User: The target is a nuclear transport factor 2 family protein from Streptomyces. The site mixes aromatic and aliphatic side chains with charged groups and exposed backbone, so a binder has to cover greasy surface without stranding polar atoms. How do mutations shift that balance?

Target sequence: MALNDNIQNLSATDNVRVVAEFSDLYFFKGDKEAAFKLLADDCVTVEAEGLPYGGEWKGADGFDRMIGHITDLFESTVNTFHVKYRDAGDVVLADADLNMRNRRTGKVLPMRVIELWHVVDGKIKRIEVFYQDTKAVSDHAQGK

Starting minibinder, 90 residues: SKLDSVARVLRKVYGPFFFRLFFYDFFKAARSGEREGFKKLSVDQLKDLAKALKQLYKKAKKSGKASEEDLAIVLEYRRIIVDALKEKLQ

Computed backbone of the complex, before any changes:
Amino acid sequence: MALNDNIQNLSATDNVRVVAEFSDLYFFKGDKEAAFKLLADDCVTVEAEGLPYGGEWKGADGFDRMIGHITDLFESTVNTFHVKYRDAGDVVLADADLNMRNRRTGKVLPMRVIELWHVVDGKIKRIEVFYQDTKAVSDHAQGK
Amino acid sequence: SKLDSVARVLRKVYGPFFFRLFFYDFFKAARSGEREGFKKLSVDQLKDLAKALKQLYKKAKKSGKASEEDLAIVLEYRRIIVDALKEKLQ
């Protein structure tokens, strides 16, 4: 069964479908060209200022570089990983509990993360990432 | 593709969004040469992936919703991961 069928079976809204399709294309399939067509030309991704990858990342190229910095610092966790998506109108809310393993030290930091995905006219226009404890993530990234 | 099989099983067990960064290193390594890509992962990552693929197989088989072909491919990838792990532990 295709990913799009599962989304429809979950009664997902159009905006949730856009975020889900972007995620499938970018992270699973590695089809960056197709994924980036779902980003608005002026899309901006915002990570918390206190982090090594903090600030604004402009466009598809900015998003791609941002993910590279994150994945250079942290392994994808395979132990516990919970993401829930909620439709909040023109914003899709991602509610996640992550286990952030530092690639250098092997240490794991559990972290609650909220992401706001702003979807306008079927395109992702803005992505904002919020950590419950940005200081803990910053210390963790530095190996502390 | 074989990676499509793993993604289908992941979707059936965890839903369409749970594998976003979950398994990201697995898919990246698999696309970049499978065994050679997996050998670049740490021992801890390989242990975690082997456990995760076994759990995925068990949950998917219990659900009855995954095809036998897709389940066989999940086990195939687990075997490749375990072999890479054994090589690193020599």
């Amino acid at each position: 069964m295709a990913l799009n069928d599962n989304i429809q079976n979950l009664s997902a809204t159009d905006n949730v479908r856009v975020v889900a399709e972007f995620s499938d294309l970018y992270f699973f399939k590695g089809d960056k060209e197709a994924a980036f067509k779902l980003l608005a030309d002026d899309c901006v991704t915002v990570e918390a200022e206190g982090l090594p990858y903090g600030g604004e990342w402009k466009g598809a190229d900015g998003f791609d570089r941002m993910i590279g910095h994150i994945t250079d610092l942290f392994e994808s966790t395979v132990n516990t990983f919970h993401v829930k998506y909620r439709d909040a109108g023109d914003v899709v809310l991602a509610d996640a509990d992550l286990n952030m393993r530092n690639r250098r030290t092997g240490k794991v930091l559990p972290m609650r993360v909220i992401e706001l995905w702003h979807v306008v006219d079927g395109k992702i226009k803005r992505i904002e990432v919020f950590y419950q404890d940005t200081k803990a993530v910053s210390d963790h990234a530095q190996g502390k | 593709s074989k990676l499509d099989s793993v993604a289908r099983v992941l979707r059936k067990v965890y839903g369409p969004f749970f594998f976003r960064l979950f398994f990201y290193d697995f898919f990246k390594a698999a696309r970049s040469g499978e065994r050679e890509g997996f050998k670049k992962l740490s021992v801890d990552q390989l242990k975690d992936l082997a456990k995760a693929l076994k759990q995925l197989y068990k949950k998917a088989k219990k659900s009855g919703k995954a095809s036998e072909e897709d389940l066989a491919i999940v086990l195939e990838y687990r075997r490749i991961i375990v072999d890479a792990l054994k090589e690193k532990l020599q």

Advisor: Every structure and binding effect here is a computer prediction, with nothing measured. Each design adds a binder mutation to the reference, meaning the best design so far, and is compared with it.

User: Tell me whether S42→H affects how the binder binds the target.

Advisor: It seems to: predicted binding weakens. In a binder loop, S42 hydrogen bonds to target E75. The bulkier histidine may not reproduce that bond, but its design cannot be placed reliably on the target.

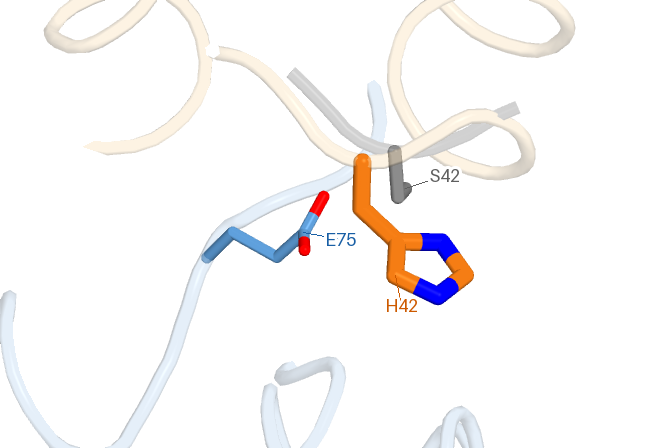
S42→H near target E75, with the old side chain gray, the new one orange and target residues blue. These views use one predicted model apiece and draw its polar contacts as dashes; the text counts only contacts that most of the models share.

User: Does R31→D help or hurt?

Advisor: It hurts badly in the prediction. From binder helix 2, R31 hydrogen bonds to the backbone of target F28 and rests against target K29. Aspartate is short and cannot donate that bond, a plausible cause, though the new arrangement is uncertain.

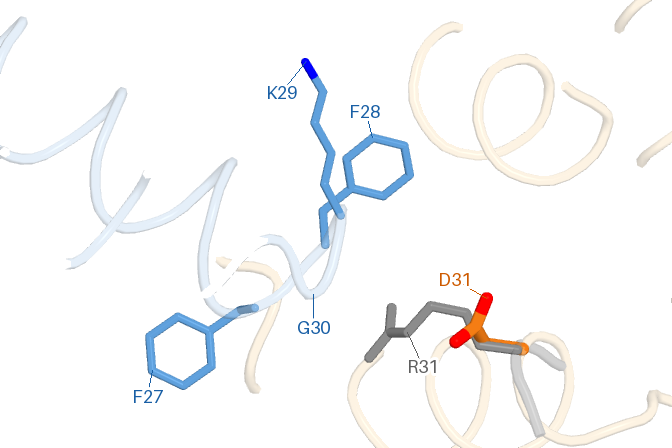
R31→D, overlaid on the reference pose, near target F27, F28, K29 and G30.

User: Would Y24→R be expected to raise or lower binding?

Advisor: Lower it, most likely, and by a lot. Y24, in binder helix 2, lies against target F27 and T71. No dependable pose emerges with arginine, whose flexible, charged side chain probably suits this patch less than a ring does.

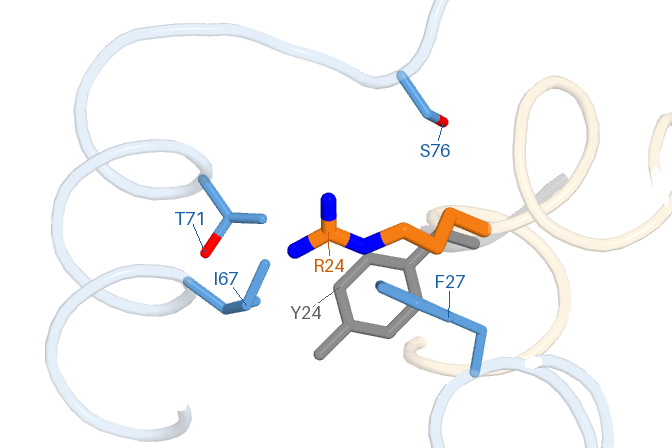
Y24→R, overlaid on the reference pose, near target F27, I67, T71 and S76.

User: Does D25→E improve complementarity at the interface?

Advisor: No, modelled binding worsens. D25, in binder helix 2, forms a salt bridge with target R103 and backbone-involving hydrogen bonds with target S76. Glutamate keeps only the bridge, and binder R20 loses contact with target S23. Charge alone appears insufficient.

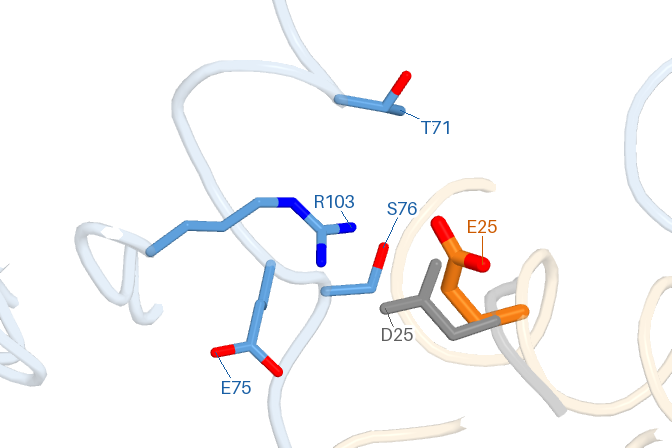
D25→E near target E75, S76 and R103.

User: Does R20→G affect binding?

Advisor: It seems to: predicted binding improves, and this design becomes the reference. R20, in binder helix 2, touches target S23 and F27, hydrogen bonds to target Y85 and pairs with target E115. Glycine only grazes the first two, while binder Y24 gains contact with target I67. Losing so much does not readily explain a gain; perhaps accommodating arginine costs more than its bonds repay.

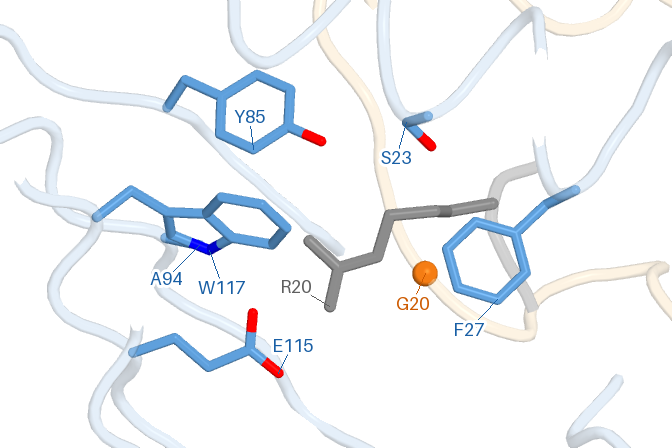
R20→G near target S23, F27, Y85 and E115.

User: Does R31→L help or hurt?

Advisor: It hurts, with a large predicted loss. Arginine's hydrogen bond to the target F28 backbone disappears, and leucine merely brushes target F28, K29 and G30. A nonpolar side chain apparently cannot replace the donor.

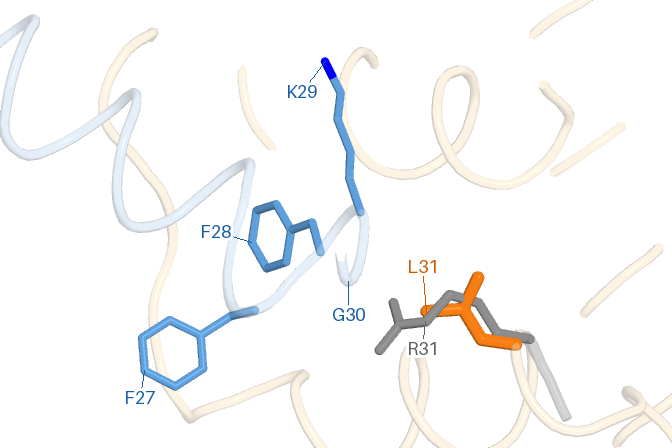
R31→L near target F28, K29 and G30.

User: Relative to the reference, should L49→V raise or lower binding?

Advisor: Lower it, the prediction says. L49, in binder helix 4, lightly touches target V78, whereas the shorter valine makes no consistent contact. Binder F19 gains target F81, but binder Y24 loses target I67 and binder D48 loses target V78, suggesting a shift in how the binder sits.

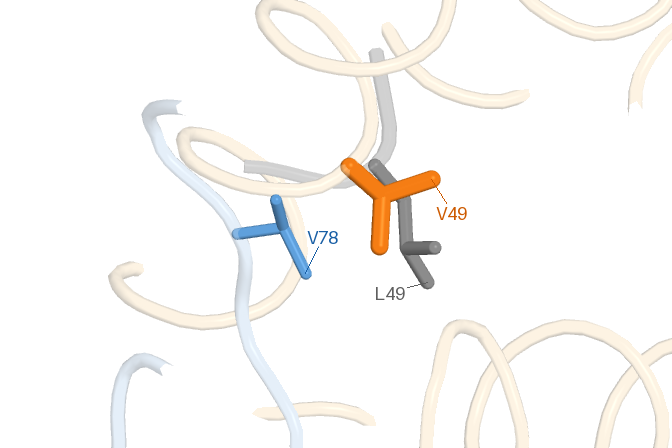
L49→V near target V78.

User: Does D25→T improve the fit?

Advisor: No, computed binding worsens sharply. Threonine lacks the charge to pair with target R103, and its branching may disturb aspartate's bonds to target S76. With no trustworthy pose, that remains an inference.

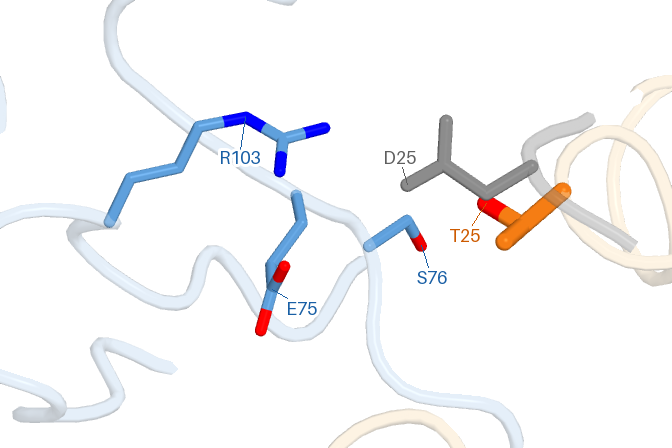
D25→T near target E75, S76 and R103.

User: Tell me whether F22→N affects binding.

Advisor: It doesn't appear to: predicted binding is about the same, so the reference keeps phenylalanine. F22, in binder helix 2, contacts target V78 and F81, and asparagine retains the latter. The ring seems dispensable in this reference.

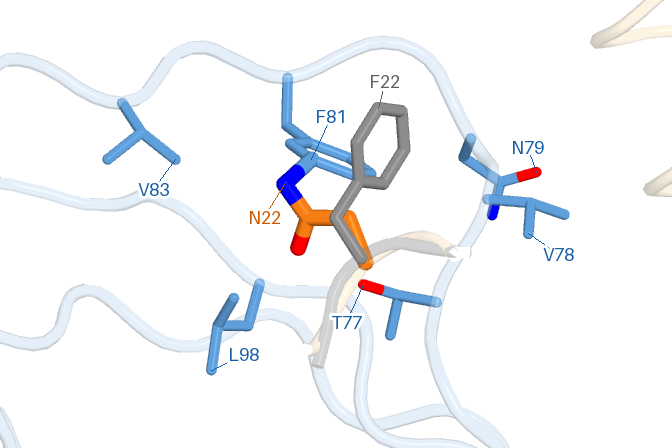
F22→N near target V78 and F81.

User: Does Y24→F help or hurt?

Advisor: It hurts predicted binding. Both rings sit against target F27, I67 and T71, so the contacts do not explain the loss. The missing hydroxyl presumably contributes something, although no hydrogen bond partner is evident.

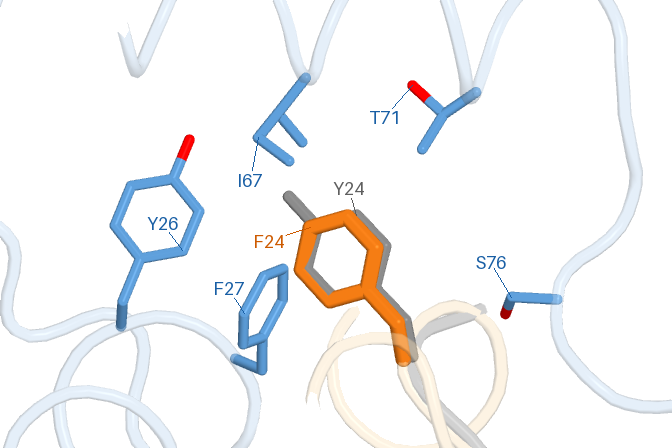
Y24→F near target F27, I67 and T71.

User: Would R31→M be expected to raise or lower binding?

Advisor: Lower it greatly, most likely. Methionine is long and flexible like arginine, but cannot donate a hydrogen bond to the target F28 backbone. Its pose is unresolved, yet aspartate, leucine and methionine together suggest that arginine's positively charged, hydrogen-donating tip matters.

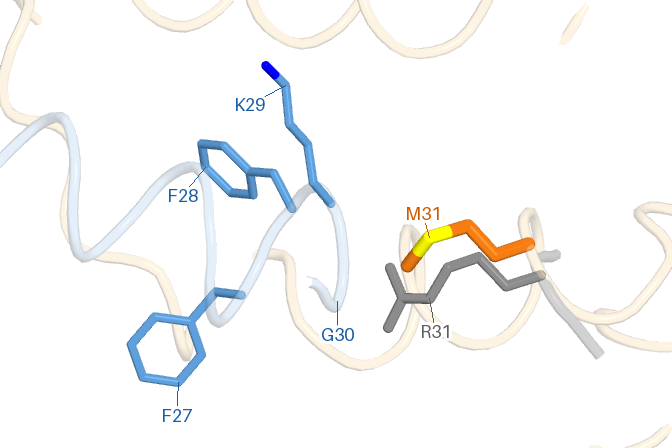
R31→M near target F28, K29 and G30.

User: Does D48→I improve complementarity?

Advisor: No, modelled binding is far worse. D48, in binder helix 4, touches target V78 and forms a salt bridge with target R101. Isoleucine only leans on that arginine. Binder D25 also loses a hydrogen bond to target S76, as does binder S42 to target E75, so the charge pair may steady a wider polar network.

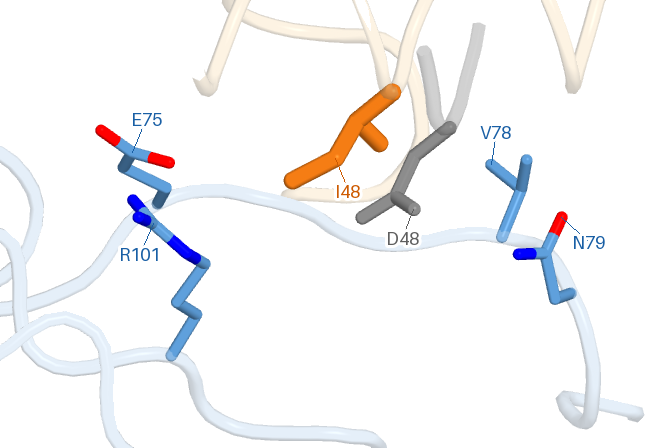
D48→I near target E75, V78 and R101.

User: Does L21→W change how the binder binds?

Advisor: It seems to: predicted binding improves, and W21 joins G20 in the reference. In binder helix 2, leucine contacts only target F27. Tryptophan also reaches target I70 and S76, with a backbone hydrogen bond to the latter. Binder F22 gains target V83 and L98, though binder D48 loses target V78. The broad indole probably fills space that leucine leaves open.

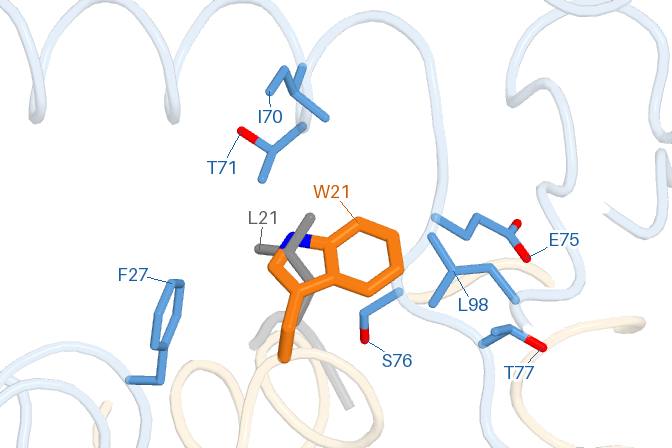
L21→W near target F27, I70 and S76.

User: Does F27→Y on the binder help or hurt?

Advisor: It hurts severely in the prediction. Either ring at this helix 2 position rests on target F28, so the contacts offer no explanation. One possibility is that the added hydroxyl lands where it is crowded or lacks a partner.

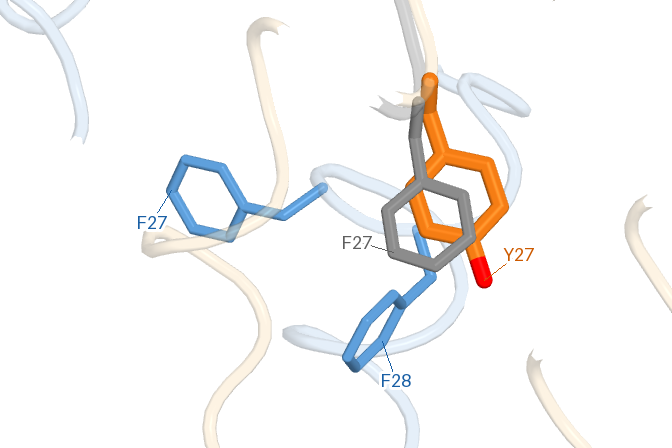
Binder F27→Y near target F27 and F28.

User: Relative to the reference, would F17→Y raise or lower binding?

Advisor: It is expected to raise it, and the mutation is carried forward. In a binder loop, F17 contacts target A12, V16, R17, A20 and Y85. Tyrosine keeps target V16, A20 and Y85, while binder F23 gains a hydrogen bond to target T77, backbone to backbone. A small repositioning may help, but the local contacts do not account for the gain.

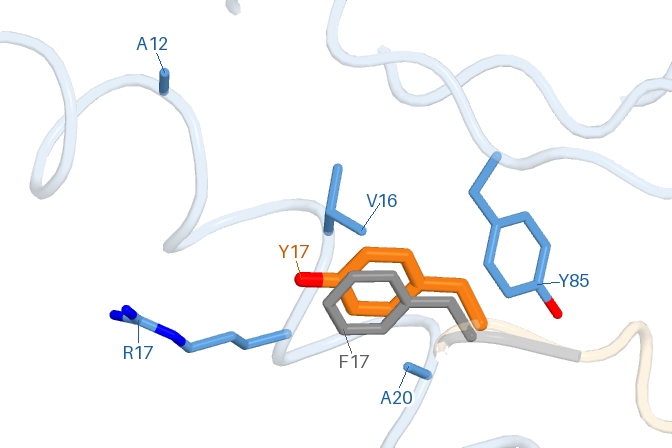
F17→Y near target A12, V16, R17, A20 and Y85.

User: Does A7→H improve complementarity?

Advisor: Yes, computed binding improves, making this the reference. In binder helix 1, alanine touches only target F28, while histidine spans target D24 and F28. A polar ring plausibly suits this junction of acidic and aromatic surface. Binder F19 gains target F27, and binder D48 no longer sits near the like-charged target E75. Against that, binder F23 loses its bond to target T77, and binder R31 its contact with target K29.

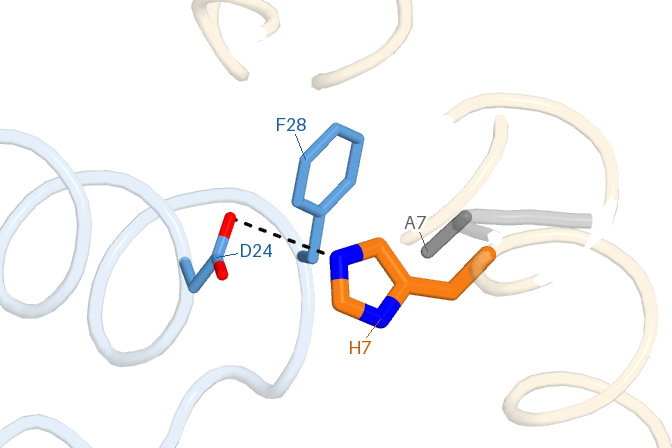
A7→H near target D24 and F28.

User: Which design is best overall?

Advisor: The one combining A7→H, F17→Y, R20→G and L21→W. It is predicted to bind far better than the start, and its interface is modelled with confidence.

Final sequence: SKLDSVHRVLRKVYGPYFFGWFFYDFFKAARSGEREGFKKLSVDQLKDLAKALKQLYKKAKKSGKASEEDLAIVLEYRRIIVDALKEKLQ

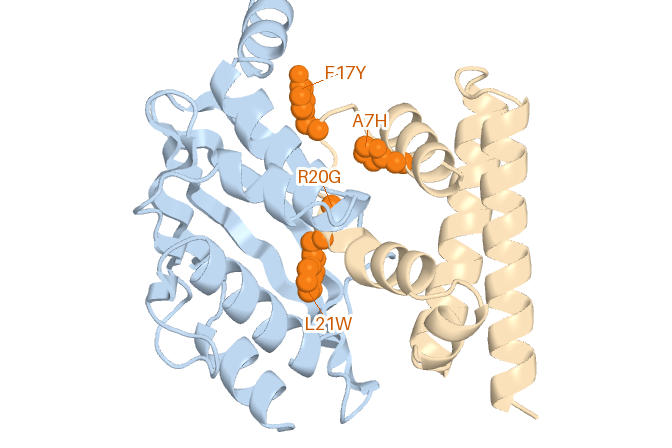
The whole final complex, with the target pale blue, the binder pale orange and side chains that differ from the start as orange spheres.

User: What does this target want from a binder?

Advisor: The predictions favor aromatic coverage of its nonpolar surface. Binder W21 and Y24 cover target F27 and the patch formed by target I67, I70 and T71. Binder H7 and F27 meet target F28, and binder Y17 lies on target V16, A20 and Y85. Hydroxyls need judging site by site: tyrosine is preferred at binder positions 17 and 24, but phenylalanine strongly at 27. Glycine is favored over arginine at 20 and leucine over valine at 49, while 22 tolerates asparagine, at least before W21 is present.

Around those rings, the predictions favor specific polar partners: binder R31 for the target F28 backbone, binder D25 for target S76 and R103, binder S42 for target E75, and binder D48 for target R101. They argue against making binder position 31 acidic or nonpolar, putting arginine at 24, histidine at 42 or isoleucine at 48, and swapping D25 for threonine or even the similarly charged glutamate.